The target is FliS from Sulfobacillus, a flagellar protein that acts as a chaperone for flagellin. The site is a helical surface where a nonpolar patch is bordered by charged and polar side chains, and the binder is a 115-residue nanobody.

Target sequence: MRRGNIFMDMDASLSAYQQSQVLSDNPDYLGRELYRAVYRDLLSMKSALEQQKWDQLVNQGTHAQWIISALHDVADTSTRAGQDFKTLHRGLWEYLNDIMRRHDSKTLEEVTQVVVDLIHQLDQRLSVSDNRQVAGLGWSG

Starting nanobody: QLQLVESGGGLVQAGGSMRLSCAASRNLLGFTMGWHRQAPGKQRELVAKILFLMTSLADSVKGRFTISRDNTKNTVYLQMNSLKVEDTAVYYCAAHDMVNDKDYWGQGTQVTVSS

Co-folded model of the target and the binder:
């Protein structure tokens, strides 16, 4: 029971991701879409920094933090991968604060790069899983 | 496939410094990178790890060792200062792909600290 009312305050995409983790459908697909949403927030934050639009910077940064917090809360700490994801998400959340407070464009670039890298790794994992399902069924082949 | 190649080990006098390098065959940003060591007759122990910009060091090396990453070279470094005879071990670079839950290990490099 991590953040009490998280299910009551989330948008539809975040609620679907958390329910998917509980129901174990396809959390990798939804997780990738959440990281893609964070990526879009980061691009908007880059534009806001360049144009000195501080309201936009904070609005998009806190939206990204909300997504990251949900990802942090659902990580399975009984696995080493889940522990690493929890650590990563805590760090990303904190660095988003630094970006918003200090207008730190270098940290924003670094955060953006790790999010892009995670999306690419999830793309690769989902591509392998789809291939094995088709090849492994054996019903028409 | 991630390949890790350690370098920089050897013989050094106590009080000296040494820098170990771990070159990877590709980008490591989404990986937890670490250095482990194994002294003769002892179990392998974690010395340092780095994930993104976050670092962690074993208590026995805090203040003496530093872990860092150069992503333009796909390389992780262990800077070892104020070396003690107790630091003598084989040092292994390790990478954990947290998306796929896979570990990769280098072959190890010997560090020998003489008194």
């Amino acid at each position: 029971m991590r953040r009490g009312n998280i299910f009551m305050d989330m948008d539809a995409s975040l609620s679907a991701y958390q329910q998917s983790q509980v129901l174990s459908d396809n959390p990798d697909y939804l997780g990738r879409e959440l990281y893609r949403a964070v990526y879009r927030d980061l691009l908007s934050m880059k534009s806001a920094l360049e144009q000195q639009k501080w309201d936009q910077l904070v609005n998009q940064g806190t939206h990204a933090q909300w997504i990251i917090s949900a990802l942090h809360d659902v990580a399975d700490t009984s696995t080493r991968a889940g522990q690493d994801f929890k650590t990563l998400h805590r760090g990303l959340w904190e660095y988003l604060n630094d970006i918003m407070r200090r207008h730190d464009s270098k940290t924003l670039e670094e955060v953006t790069q790790v999010v892009v890298d995670l999306i690419h790794q999830l793309d690769q994992r989902l591509s392998v899983s789809d291939n094995r399902q088709v090849a492994g069924l054996g019903w028409s082949g | 496939q991630l390949q890790l190649v350690e370098s920089g080990g050897g013989l050094v006098q106590a009080g000296g410094s040494m820098r170990l390098s771990c070159a990877a065959s590709r980008n490591l940003l989404g990986f937890t990178m670490g250095w482990h060591r194994q002294a003769p007759g002892k179990q392998r122990e974690l010395v340092a790890k780095i994930l993104f910009l976050m670092t962690s060091l074993a208590d026995s090396v805090k203040g003496r060792f530093t872990i860092s990453r150069d992503n333009t070279k796909n390389t992780v470094y262990l800077q070892m200062n104020s070396l003690k005879v107790e630091d003598t071990a084989v040092y292994y670079c390790a990478a954990h792909d947290m998306v796929n839950d896979k570990d990769y290990w280098g072959q190890g490099t010997q560090v020998t600290v003489s008194s």

Every structure and outcome here is a computed view of the interface, not a laboratory measurement. Residues are numbered sequentially along each chain, not by an antibody scheme.

At the start, the nanobody's CDR2 loop lies against target Leu88, Leu92 and Tyr95. CDR3 stretches from target Arg80 across Phe85 to Arg125, while CDR1 hydrogen-bonds to target Asp84 and Asp117. Each mutant is built on, and compared with, the best nanobody so far, called the working design.

## Gly30 to Lys, Leu51 to Thr

With Gly30 to Lys in CDR1 and Leu51 to Thr in CDR2, predicted binding gets worse. Beforehand, the Gly30 backbone hydrogen-bonds to target Asp117, and Leu51 rests against target Asp84, Thr87 and Leu88. The mutant cannot be placed reliably, so contacts do not explain the decline. The starting nanobody remains the working design.

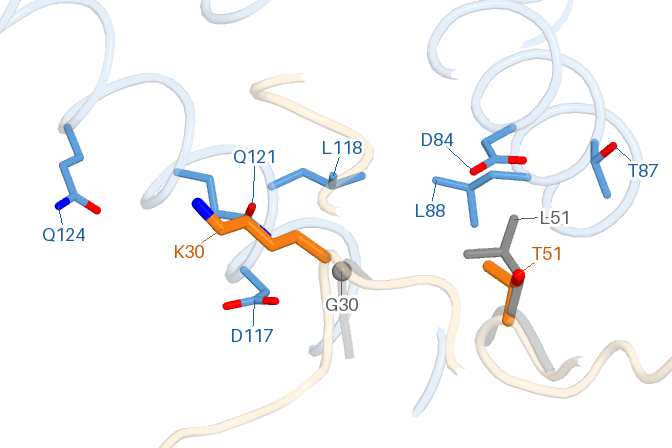
Gly30 to Lys and Leu51 to Thr, overlaid on the earlier pose near target Asp117 and Leu88, with old side chains gray, new ones orange and target residues blue. Only one of the repeated predictions is pictured each time, with dashes for its possible hydrogen bonds; the text counts only contacts that most of the models share.

## His96 to Tyr

The CDR3 mutation His96 to Tyr is classed as strongly affinity-enhancing in the prediction. Histidine touches target Arg80 and Ala81 and hydrogen-bonds to Asp84. Tyrosine lies against all of these and instead hydrogen-bonds to the backbone of target Ala81. Its longer, hydroxyl-tipped side chain may seat the loop better.

Elsewhere, binder Asn27 and Asp97 gain hydrogen bonds to target Asp117 and Gln121, respectively, while binder Asp101 leaves target Ala81. Tyr96 is carried forward.

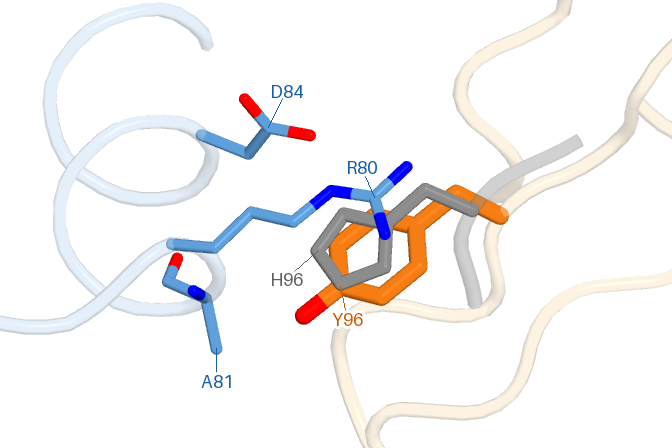
His96 to Tyr beside target Arg80, Ala81 and Asp84.

## Thr32 to Arg, Val99 to Arg

Combining Thr32 to Arg in CDR1 with Val99 to Arg in CDR3 is expected to leave the nanobody far less able to bind. Thr32 hydrogen-bonds to target Asp84, while Val99 nestles among target Phe85, Gln121, Leu122 and Arg125. No dependable pose emerges for the mutant. Arginine may be too long for either place, but that is conjecture.

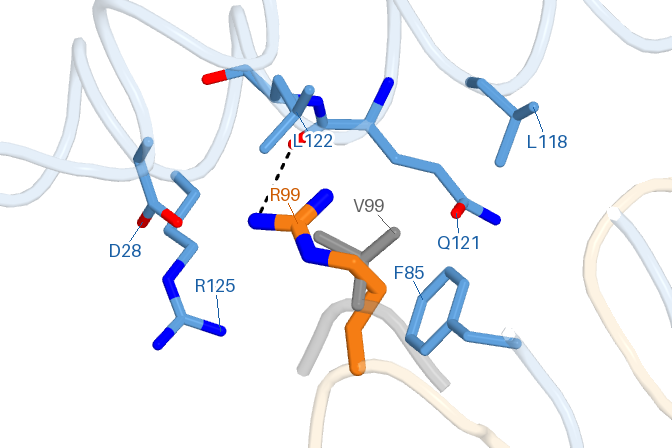
Val99 to Arg with target Phe85, Leu122 and Arg125.

## Phe52 to Glu, Met98 to Ile

When it comes to Phe52 to Glu in CDR2 and Met98 to Ile in CDR3, modelled binding gets much worse. Phe52 covers target Leu88, Leu92, Tyr95, Glu110, Val111 and Val114, of which glutamate keeps only Val114. Ile98 retains target Asp84 and Phe85 but loses Ala81 and Leu88. The lost nonpolar packing probably outweighs a new salt bridge between binder Lys49 and target Asp84.

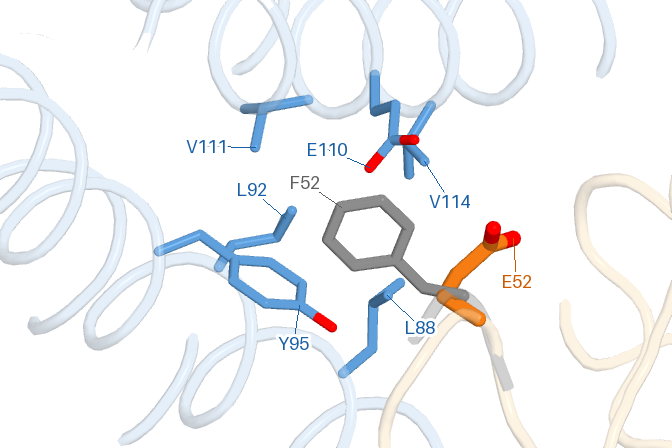
Phe52 to Glu with target Leu88, Leu92, Tyr95 and Val114.

## Thr32 to Tyr, Asp103 to Glu

Thr32 to Tyr with Asp103 to Glu is computed to be strongly affinity-reducing. Thr32 hydrogen-bonds to target Asp84, and Asp103 in CDR3 forms a salt bridge with target Arg80. Such interactions depend on spacing, which larger side chains could upset, though the mutant's placement is too uncertain to tell.

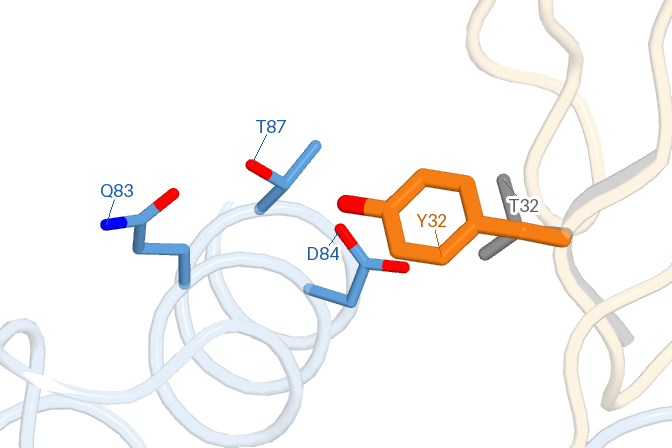
Thr32 to Tyr, overlaid on the earlier pose near target Gln83, Asp84 and Thr87.

## Val99 to Trp

The Val99 to Trp mutant is predicted to be less able to bind. Tryptophan keeps valine's contacts, including the backbone hydrogen bond to target Arg125, and adds target Leu118. However, binder Asn27 and Asp97 lose their hydrogen bonds, and binder Phe52 leaves target Glu110. The bulky ring may gain local contact by shifting the rest of the interface.

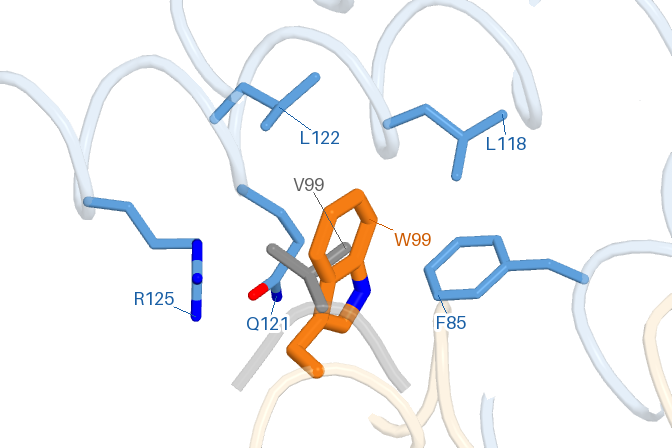
Val99 to Trp among target Phe85, Leu118, Gln121, Leu122 and Arg125.

## Leu51 to Phe, Tyr96 to Trp

With Leu51 to Phe and Tyr96 to Trp, predicted binding falls sharply. Leu51 fits against target Asp84, Thr87 and Leu88, and Tyr96 bonds to the backbone of target Ala81. Both replacements are bulkier, and tryptophan lacks the hydroxyl. Either could matter, but there is no trustworthy pose to examine.

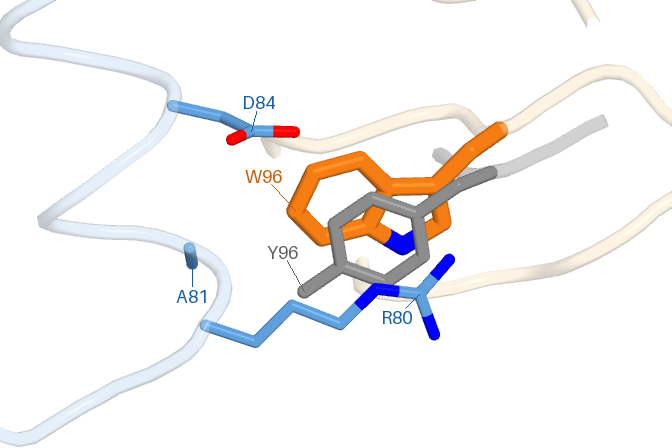
Tyr96 to Trp beside target Arg80, Ala81 and Asp84.

## Phe52 to Arg

The prediction classes Phe52 to Arg as strongly affinity-reducing. Of phenylalanine's partners, arginine keeps only target Val114, and binder Asn27 loses its bond to target Asp117. Made alone, this mutation shows that position 52 matters. Side chains of either charge give up target Leu88, Leu92 and Tyr95, suggesting that this patch needs a nonpolar partner.

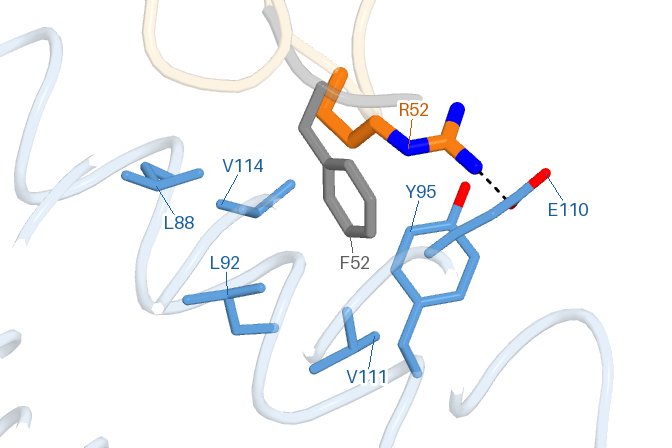
Phe52 to Arg with target Leu88, Leu92, Tyr95 and Val114.

## Met98 to Leu, Val99 to Glu

Met98 to Leu with Val99 to Glu is expected to leave the nanobody much less able to bind. Leu98, like isoleucine, loses target Ala81 and Leu88, perhaps lacking methionine's reach. Glu99 forms a salt bridge with target Arg125 but gives up Phe85, Gln121 and Leu122. Binder Asn27 and Asp97 also lose their hydrogen bonds. Again, a new charge pair seems unable to repay lost packing.

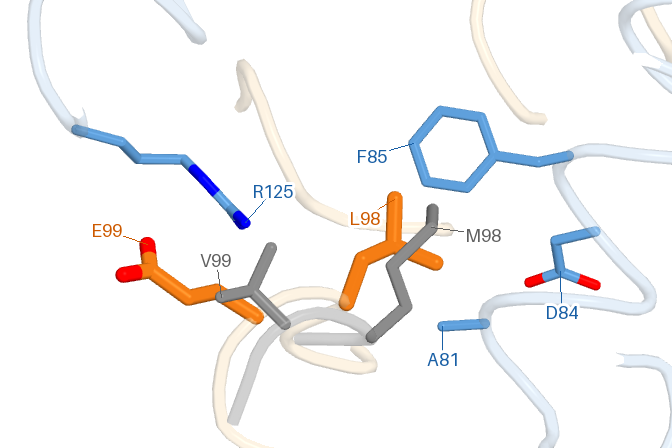
Met98 to Leu and Val99 to Glu near target Phe85 and Arg125, with the old binder overlaid on the new pose.

## Phe31 to Ala, Asn100 to Tyr

For Phe31 to Ala in CDR1 and Asn100 to Tyr in CDR3, computed binding gets worse. Phe31 leans on target Gln121, whereas alanine makes no lasting contact. Asn100 only grazes target Gln121 and Arg125, and tyrosine settles against Arg125. Binder Asn27 and Asp97 lose their hydrogen bonds. Removing the Phe31 ring may loosen this region, although the two mutations are not separated here.

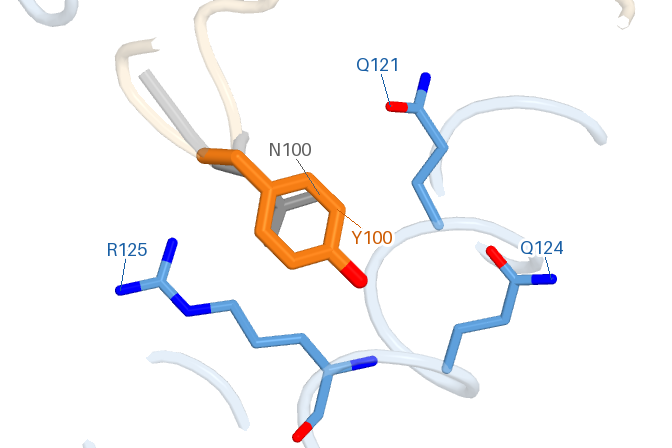
Asn100 to Tyr near target Gln121, Gln124 and Arg125.

## Tyr96 to Met, Asn100 to Trp

Tyr96 to Met with Asn100 to Trp is modelled as strongly affinity-reducing. Methionine cannot reproduce tyrosine's hydrogen bond to target Ala81, while Asn100 has little contact to lose. Position 96 is therefore the likelier cause, but the mutant has no reliable pose to support this.

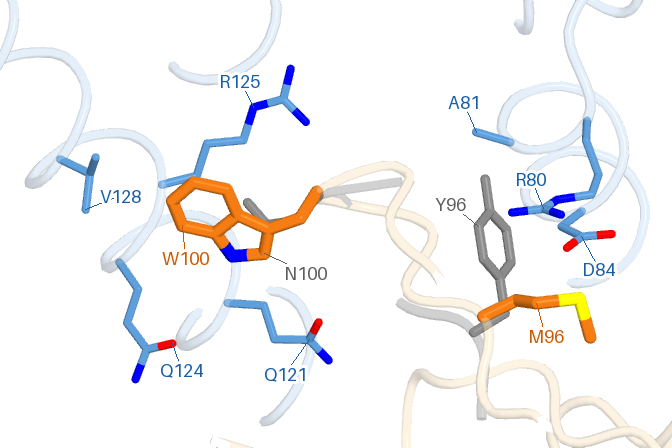
Tyr96 to Met and Asn100 to Trp with target Ala81, Asp84, Gln121 and Arg125.

## Leu51 to Tyr, Asp103 to Ile

The mutant carrying Leu51 to Tyr and Asp103 to Ile is predicted to be far less able to bind. Isoleucine cannot keep the salt bridge to target Arg80, and tyrosine may crowd target Thr87 and Leu88. Its placement is unresolved, so both explanations are tentative. The working design still carries only His96 to Tyr.

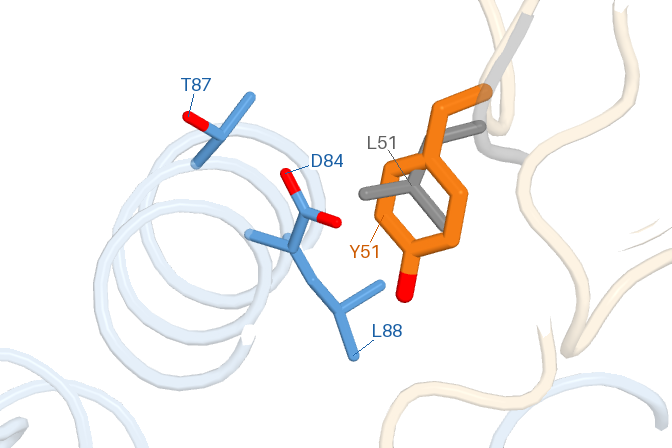
Leu51 to Tyr beside target Asp84, Thr87 and Leu88.

## Phe52 to Leu, Asp97 to Asn

With Phe52 to Leu in CDR2 and Asp97 to Asn in CDR3, predicted binding gets better. Leucine keeps target Leu88, Leu92 and Tyr95, adds Gly91, and releases Glu110, Val111 and Val114. Asn97 preserves the hydrogen bond to target Gln121 without aspartate's charge.

The gain comes despite binder Asn27, Met54 and Val99 losing target Asp117, Gly91 and Leu122, respectively. It could reflect a neater nonpolar fit, the removed charge, or both. Both mutations join the working design.

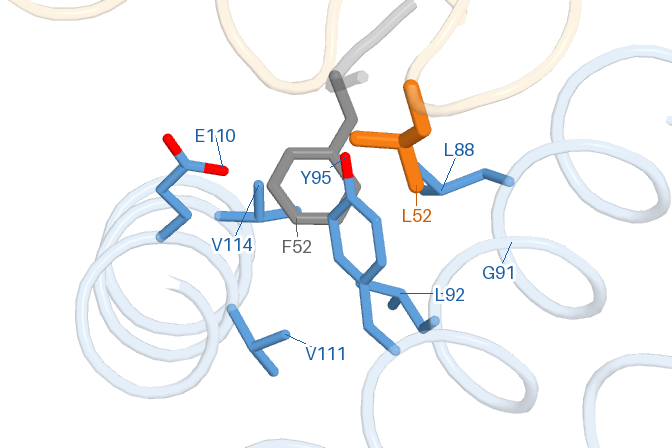
Phe52 to Leu with target Leu88, Gly91, Leu92 and Tyr95.

## Met54 to Ile, Asn100 to Tyr

Met54 to Ile in CDR2 with Asn100 to Tyr is computed to be roughly affinity-neutral. Ile54 keeps target Thr87 and adds Arg90. Where Asn100 only brushes target Arg125, tyrosine lies against target Gln121 and Arg125 and hydrogen-bonds to Gln124 and the Gln121 backbone. The contacts do not explain why these additions bring no clear benefit. Neither mutation is kept.

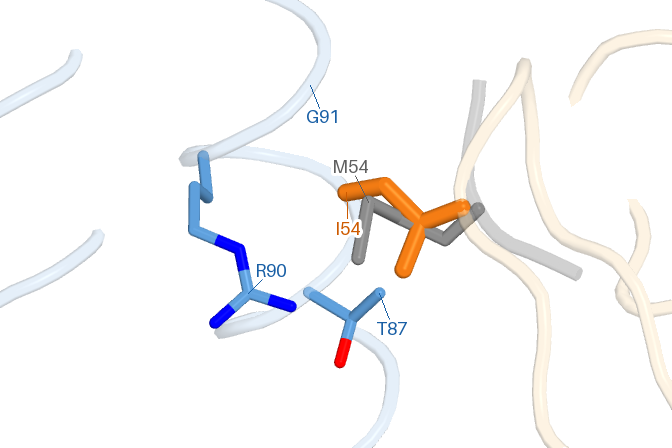
Met54 to Ile near target Thr87, Arg90 and Gly91.

## Tyr96 to Leu

Tyr96 to Leu is expected to leave the nanobody far less able to bind. It removes the ring lying against target Arg80, Ala81 and Asp84, along with the hydrogen-bonding hydroxyl, and no convincing pose results. Nonpolar bulk alone appears insufficient here, so Tyr96 stays.

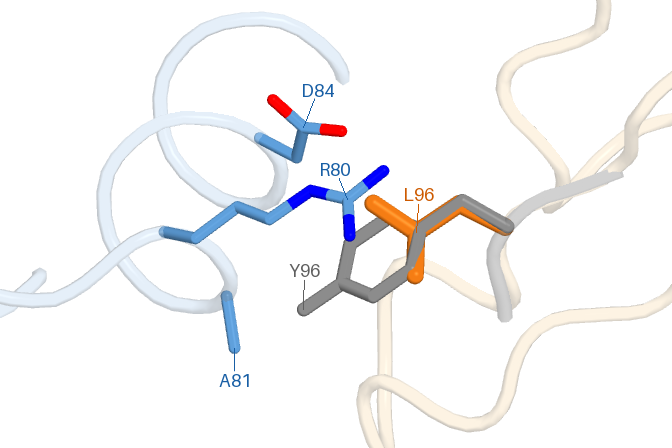
Tyr96 to Leu, overlaid on the earlier pose beside target Arg80, Ala81 and Asp84.

## The resulting design

The best design carries Phe52 to Leu, His96 to Tyr and Asp97 to Asn. Its interface is modelled with confidence, and it is predicted to bind far better than the starting nanobody.

Final sequence: QLQLVESGGGLVQAGGSMRLSCAASRNLLGFTMGWHRQAPGKQRELVAKILLLMTSLADSVKGRFTISRDNTKNTVYLQMNSLKVEDTAVYYCAAYNMVNDKDYWGQGTQVTVSS

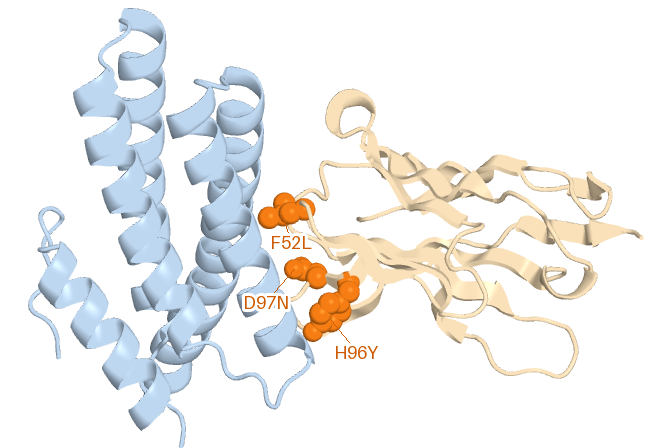
The whole final complex, with the target pale blue, the binder pale orange and side chains that differ from the start as orange spheres.

The predictions most clearly favor tyrosine at binder position 96, where it reaches the backbone of target Ala81. At position 52 they favor a nonpolar side chain against target Leu88, Leu92 and Tyr95. Leucine does best there, tested together with binder Asn97, which bonds to target Gln121.

They also favor keeping flexible Met98 against target Phe85 and Leu88, compact Val99 beside target Gln121, and Leu51 against target Thr87. Binder Thr32 and Asp103 supply polar links to target Asp84 and Arg80, respectively. Apart from Val99, the evidence for these retained residues comes from paired mutations.

The changes to avoid, by these predictions, are charge at binder position 52, tryptophan at 99, replacement of Tyr96, and trades of nonpolar packing for a salt bridge.